Client: The target is the ABC transporter Uup C-terminal domain-containing protein: MHQNIDNEIRNTEQELMHLGSCTTKGLTDEEIAQQDERFFLAIEKLKWLKGRRDVRMNKTFNHEIVNNL

My starting nanobody, numbered sequentially along the chain, is: QVQLQESGGGLVQAGGSLRLSCTTSGLTSSIQVLSWFRQAPGEEREFVGAIKPNGRFADYADSVKGRFTISRDNAKNTFYLQMNSLKTEDTAVYYCAALDIRKLILDEDDDYWGQGTQVTVSS

Modelled complex:
């Protein structure tokens, strides 16, 4: 059960590191916009996943704290 | 050493416009999101919008879409929140913030914050 959340965290971290290292050389404006959107969504997804992991572990996690990051 | 400082807050009538500035120093390459938040008295801090440091891609809370715009100038030490069609419910202290993605990945304290600037919208 908790291993699915941990696997998704790891996968999202790998995607975030990949998107952070990507160049925009040779990309169209549309391709760059899609890359930027994926990057921002990966950050939000990672925060959401880590929030769910922390609630499972601590039971004191507050959704508002995560949203204020 | 990362530092952020907001400016440009003040009193404005409903329907008016105001531009906030966030002056930054010491940004590292792992800081990949610059953002605005706001907090009204007695309420939780609320996301307003975000932009990448290179000035590309911006995201906004639904409550401000179409009225607020985030931008960054060529100096790259300042990003802005342009607020148009202001409403009394936009009254809040506005904060700029920077997110360090390396620290986020490492589960470290990953946010840097300014001290805030007051915006008051009167009817």
């Amino acid at each position: 059960m908790h291993q699915n959340i941990d696997n998704e965290i790891r996968n999202t971290e790998q995607e975030l590191m990949h998107l952070g290292s990507c160049t925009t050389k040779g990309l169209t404006d549309e391709e760059i916009a899609q890359q930027d959107e994926r990057f921002f969504l990966a950050i939000e997804k990672l925060k959401w996943l880590k929030g769910r992991r922390d609630v499972r572990m601590n039971k004191t996690f507050n959704h508002e704290i995560v949203n204020n990051l | 050493q990362v530092q952020l400082q907001e400016s440009g807050g003040g009193l404005v009538q409903a329907g008016g416009s105001l531009r906030l500035s966030c002056t930054t120093s010491g940004l590292t390459s792992s800081i990949q999101v610059l953002s605005w938040f706001r907090q009204a008295p007695g309420e939780e801090r609320e996301f307003v919008g975000a932009i990448k440091p290179n000035g590309r891609f911006a995201d906004y809370a639904d409550s401000v879409k179409g009225r607020f715009t985030i931008s960054r100038d060529n100096a790259k030490n300042t990003f802005y929140l342009q607020m148009n069609s202001l409403k009394t419910e936009d009254t809040a202290v506005y904060y700029c913030a920077a997110l360090d993605i390396r620290k986020l990945i490492l589960d470290e304290d990953d946010d840097y914050w300014g001290q805030g600037t007051q915006v008051t919208v009167s009817s």

Consultant: Every structure and binding effect here is a computational prediction, not a measurement.

Client: In the binder's CDR3, D107 forms salt bridges with target K50 and R53. Does D107A tend to improve or spoil binding?

Consultant: It is predicted to spoil it, and no reliable pose emerges. Alanine cannot pair with those two positive charges, which probably removes an anchor.

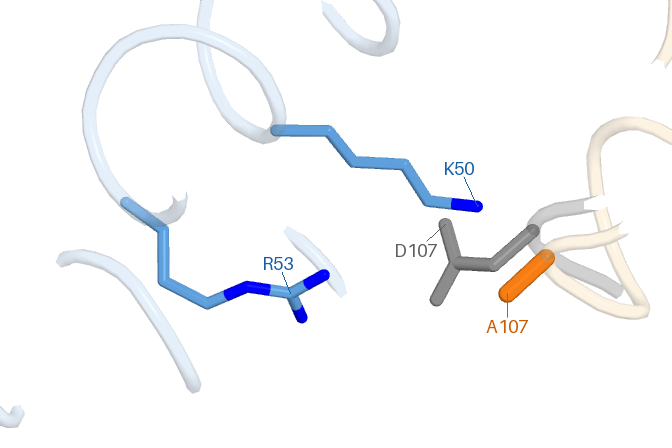
D107A by target K50 and R53, with the old side chain gray, the new one orange and target residues blue. These views use one predicted model apiece and draw its polar contacts as dashes; only those that persist from model to model count as bonds in the text.

Client: CDR1's Q32 rests against target F39. What does Q32V do to affinity?

Consultant: It lowers predicted affinity and leaves the pose uncertain. Valine is shorter and branched, so it may lack glutamine's reach.

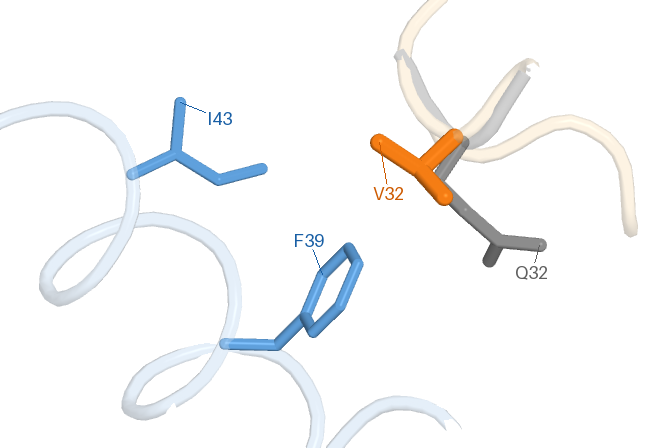
Q32V laid onto the earlier design's pose, with target F39 and I43.

Client: In CDR3, I101 touches target L16 and F39, while I105 touches E13, L16 and M17 and makes a backbone hydrogen bond to K50. Should I prioritize I101L+I105W?

Consultant: No, predicted binding falls, with no dependable pose. Tryptophan may be too bulky, but the two effects cannot be separated.

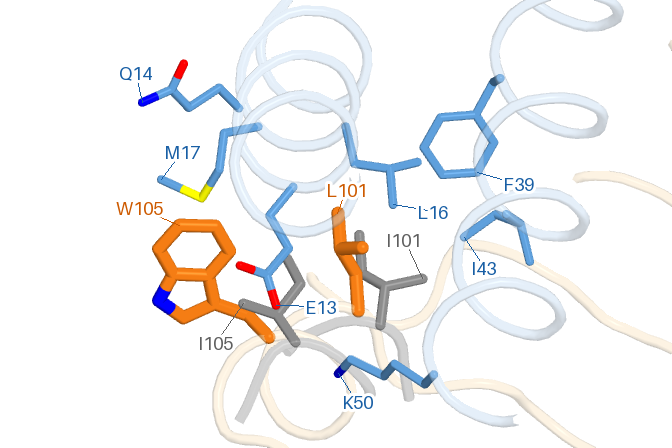
I101L+I105W near target E13, L16, M17, F39 and K50.

Client: CDR3's D110 has no steady target contact. Is D110S expected to enhance or reduce affinity?

Consultant: It is expected to reduce it, and the binder's placement becomes uncertain. The contacts don't explain this, though losing negative charge near a lysine-rich helix could matter.

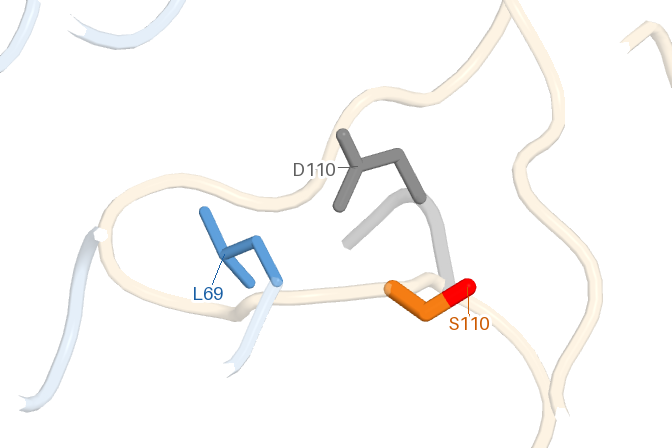
D110S laid onto the earlier design's pose, with target L69.

Client: CDR3's L104 packs against target L46 and K47, and its backbone hydrogen-bonds to K50. Would L104I be a gain or a loss?

Consultant: A predicted loss, without a trustworthy pose. Isoleucine matches leucine in size but branches nearer the backbone, which may fit poorly.

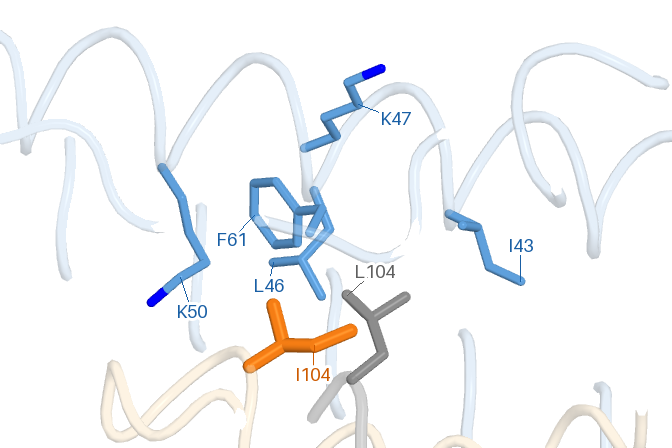
L104I near target L46, K47 and K50.

Client: CDR2's K52 touches target F39 and forms a salt bridge with D36. Does K52R tend to help or hurt binding?

Consultant: It is predicted to help greatly, making this the best design so far. R52 keeps both contacts and adds target F40, probably because its broad, flat tip can pair with an acid while lying against aromatic rings. The pose shifts: binder Q32 now hydrogen-bonds to the backbone of target G20, and binder R56 moves its salt bridge from D36 to D29.

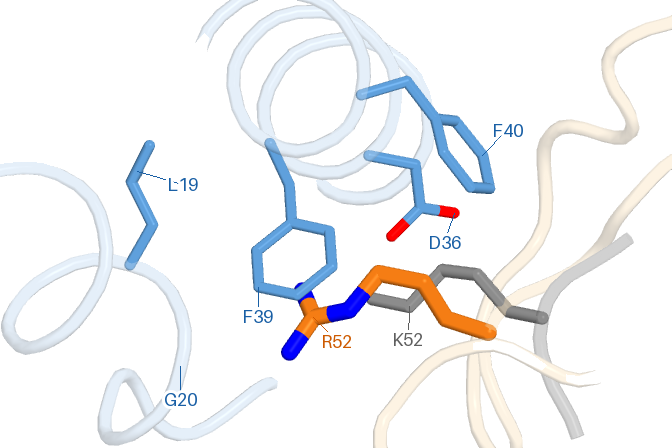
K52R with target D36, F39 and F40.

Client: Keeping R52, what does R56K+L99G do to affinity? Besides that salt bridge, CDR2's R56 touches target I32 and A33 and makes a backbone hydrogen bond to D36. CDR3's L99 touches target I43.

Consultant: Predicted affinity drops. K56 preserves the arginine's contacts, while G99 has no steady ones. Lost hydrophobic packing or a floppier loop is plausible, though neither substitution is tested alone.

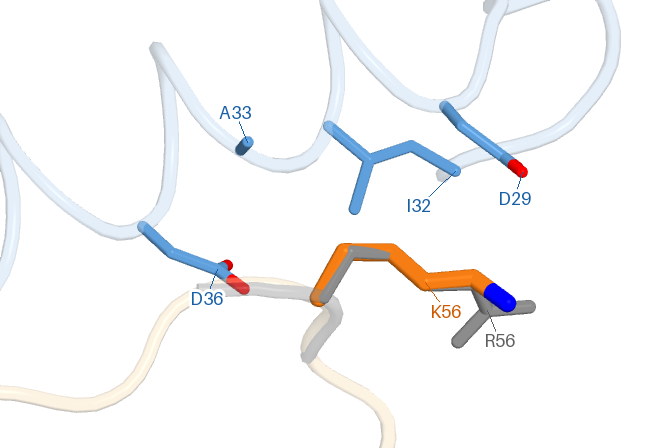
R56K with target D29, I32, A33 and D36.

Client: Should I prioritize Q32S? Binder Q32 currently touches target F39 and G20, with that hydrogen bond to G20.

Consultant: No, modelled binding falls. Serine keeps F39 but loses G20, and binder I101 also loses F39. As with valine, the side chain seems too short.

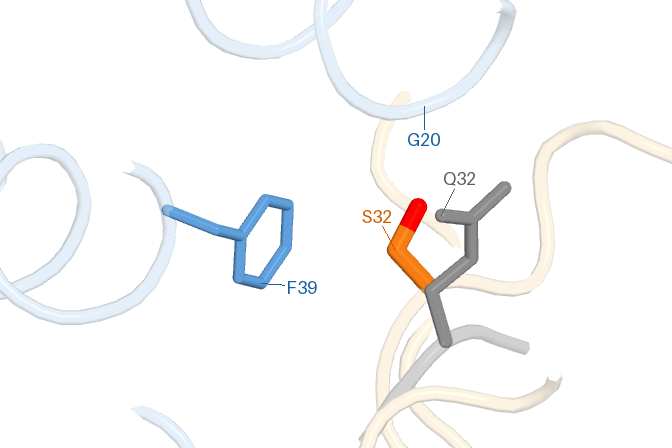
Q32S with target G20 and F39.

Client: CDR2's F57 touches target A33, D36, E37 and F40, with a backbone hydrogen bond to D36. CDR3's D111 has no steady contact. Is F57L+D111E expected to enhance or reduce affinity?

Consultant: It is expected to enhance it, so both substitutions join the best design so far. L57 gives up E37 and F40 but keeps the rest. E111 forms a salt bridge with target K47, presumably through its extra length. That could explain the gain, but this candidate cannot apportion the credit.

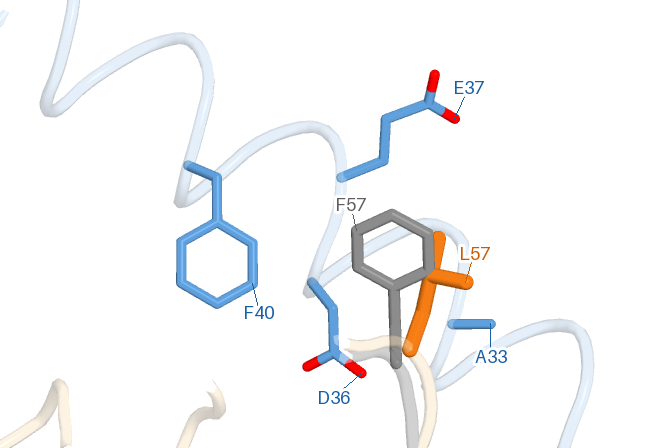
F57L with target A33, D36, E37 and F40.

Client: Binder R52 now hydrogen-bonds to the backbone of target L19, besides its D36 salt bridge and packing on F39 and F40. Would R52Y be a gain or a loss?

Consultant: A large predicted loss. Tyrosine only touches D36. The pose shifts, with binder I31 meeting target M17, G20 and F39 as Q32 loses its contacts. An uncharged ring apparently cannot replace arginine's combination of charge and hydrogen bonding.

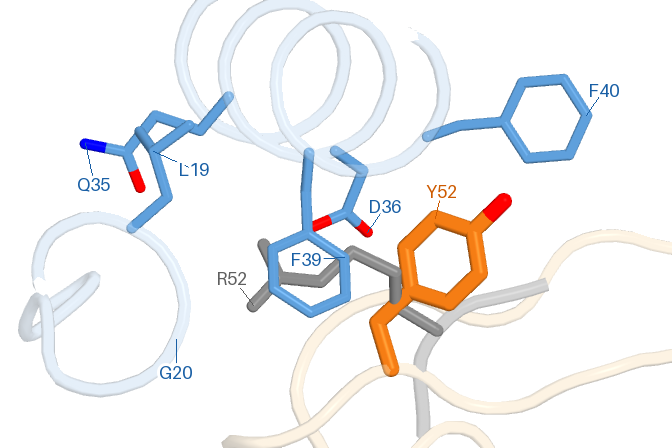
R52Y with target L19, D36, F39 and F40.

Client: Binder I105 sits against target E13 and M17, its backbone bonded to K50. Does I105F tend to improve or spoil binding?

Consultant: It is predicted to spoil it badly. The ring adds target L16 and L46, yet binder Q32 loses G20 and R56 loses A33. Bulk here may push the rest of the binder out of place, which would also fit the tryptophan candidate.

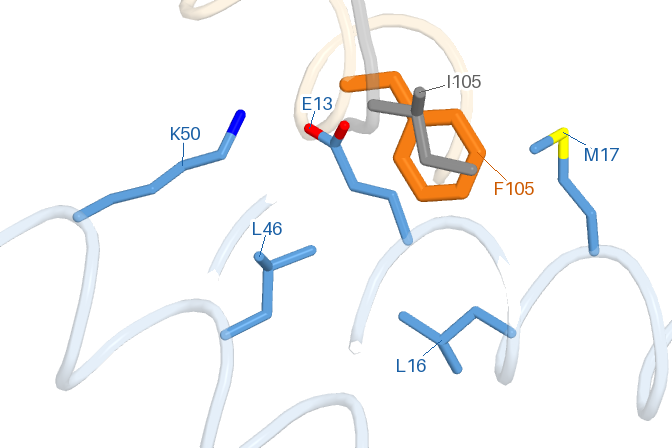
I105F with target E13, L16, M17, L46 and K50.

Client: Binder I101 now touches only target F39. What does I101F do to affinity?

Consultant: It raises predicted affinity, and F101 enters the best design so far. The ring spans target L16, M17, G20 and F39, likely filling the hollow beside glycine, which has no side chain. Binder R102 gains a hydrogen bond to target S21, although Q32 loses G20.

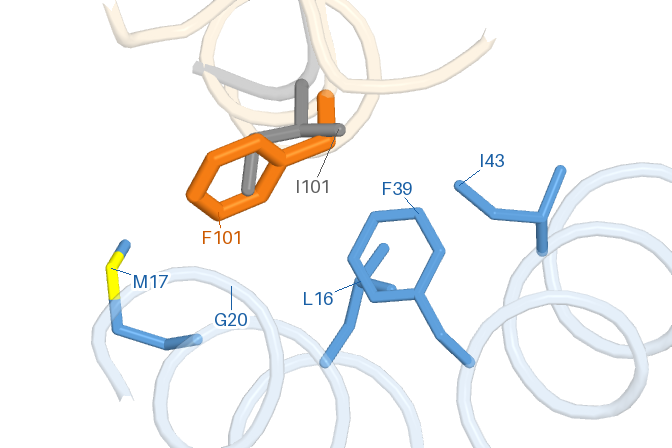
I101F with target L16, M17, G20 and F39.

Client: Should I prioritize E111N, replacing the binder glutamate that pairs with target K47?

Consultant: No, computed binding falls sharply. N111 makes no steady contact, and binder V33, L99 and F101 lose target F40, I43 and G20 respectively, though Q32 regains G20. With aspartate also failing to connect, this position seems to need both length and charge.

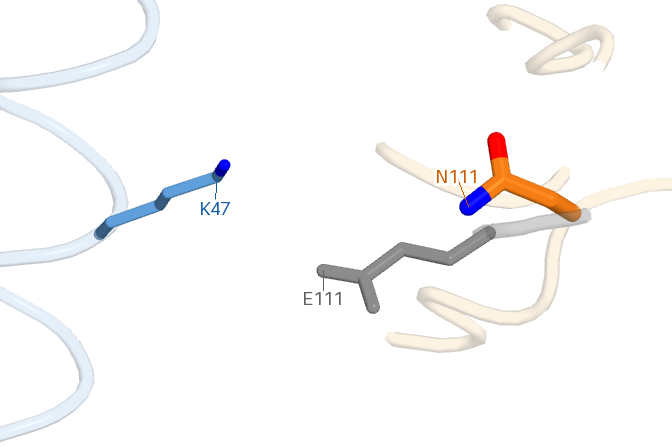
E111N with target K47.

Client: Binder F101 covers target L16, M17, G20 and F39, and D107 pairs with K50 and R53. Is F101L+D107N expected to enhance or reduce affinity?

Consultant: It is expected to reduce it greatly. L101 keeps only L16 and F39, while N107 hydrogen-bonds to K50 but forms neither salt bridge. Binder L99 loses target I43, R102 loses S21, and D110 loses a salt bridge it has by now formed with K47. Reduced packing and lost charge could both contribute.

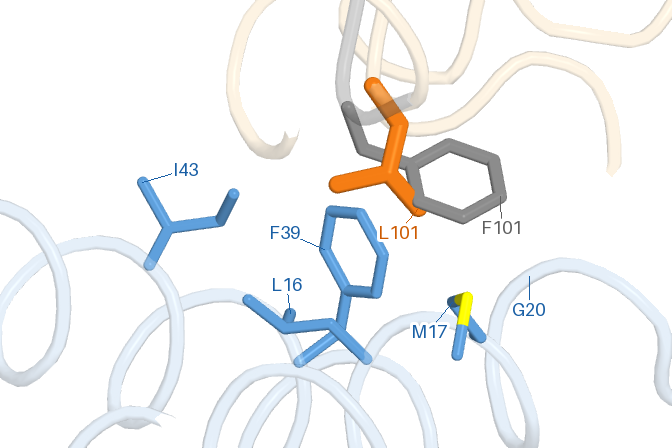
F101L with target L16, M17, G20 and F39.

Client: CDR2's I51 only grazes target F40, and binder D110 pairs with K47. Would I51L+D110T be a gain or a loss?

Consultant: A large modelled loss. L51 still just brushes F40, while T110 has no steady contact. The missing charge is the likelier cause, echoing D110S, but an effect of I51L cannot be excluded.

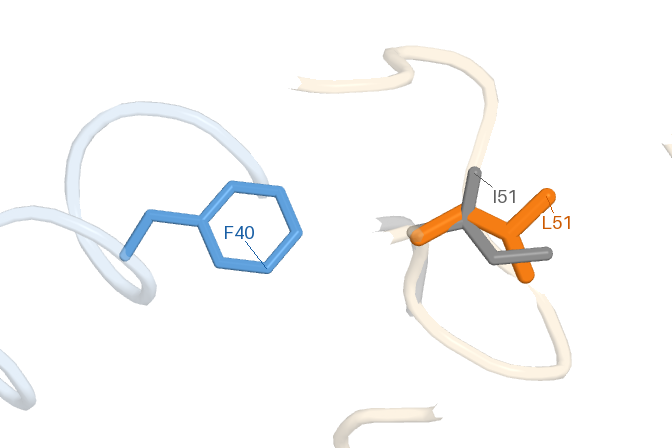
I51L with target F40.

Client: Binder L104 still lies against target L46 and K47, its backbone bonded to K50. Does L104V tend to help or hurt binding?

Consultant: It is predicted to hurt. Valine keeps the same partners, so the contacts don't explain it. Like isoleucine, it branches next to the backbone, suggesting that leucine's shape matters.

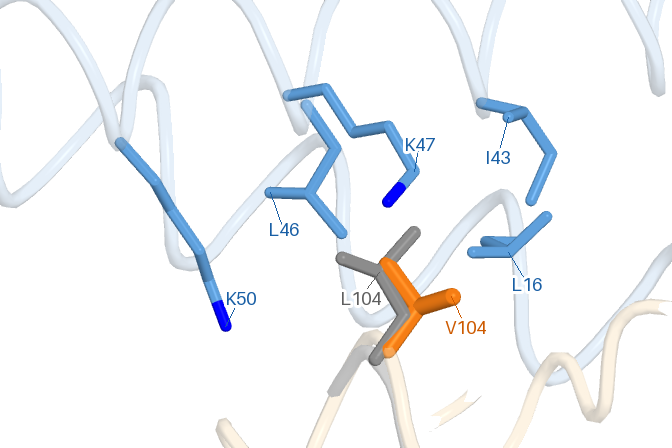
L104V with target L46, K47 and K50.

Client: Which design is best overall?

Consultant: The one carrying K52R+F57L+I101F+D111E, with a confidently modelled interface and far better predicted binding than the start: QVQLQESGGGLVQAGGSLRLSCTTSGLTSSIQVLSWFRQAPGEEREFVGAIRPNGRLADYADSVKGRFTISRDNAKNTFYLQMNSLKTEDTAVYYCAALDFRKLILDEDDEYWGQGTQVTVSS

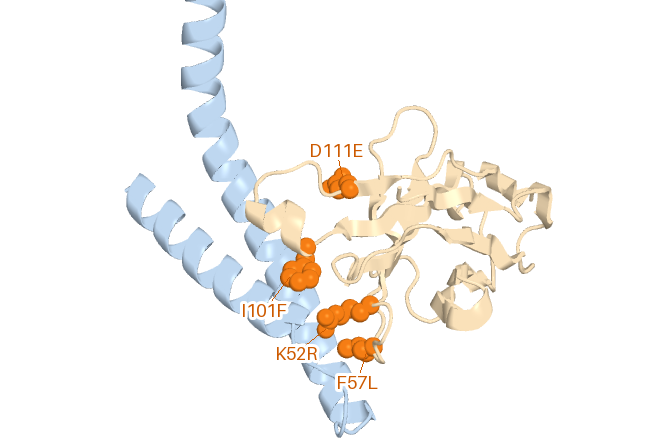
The final complex, with the target pale blue, the binder pale orange and side chains that differ from the start as orange spheres.

Client: What does this target want from a binder?

Consultant: The predictions favor a hydrophobic center with matched charges on either side. On the target's acidic side, they favor arginine at binder position 52, pairing with D36 and lying against F39 and F40, while R56 meets D29. On its basic side, they favor acids: D107 for K50 and R53, and D110 and the longer E111 for K47.

In between, they favor an aromatic ring at binder 101 over target L16, M17, G20 and F39, with leucine at 104, isoleucine at 105 and glutamine at 32. L57 and L99 also sit at the interface, but their individual value is unresolved.

They argue against neutralizing the CDR3 acids, shortening 32, branching near the backbone at 104, or placing aromatic rings at 52 or 105, even where a ring touches more of the target.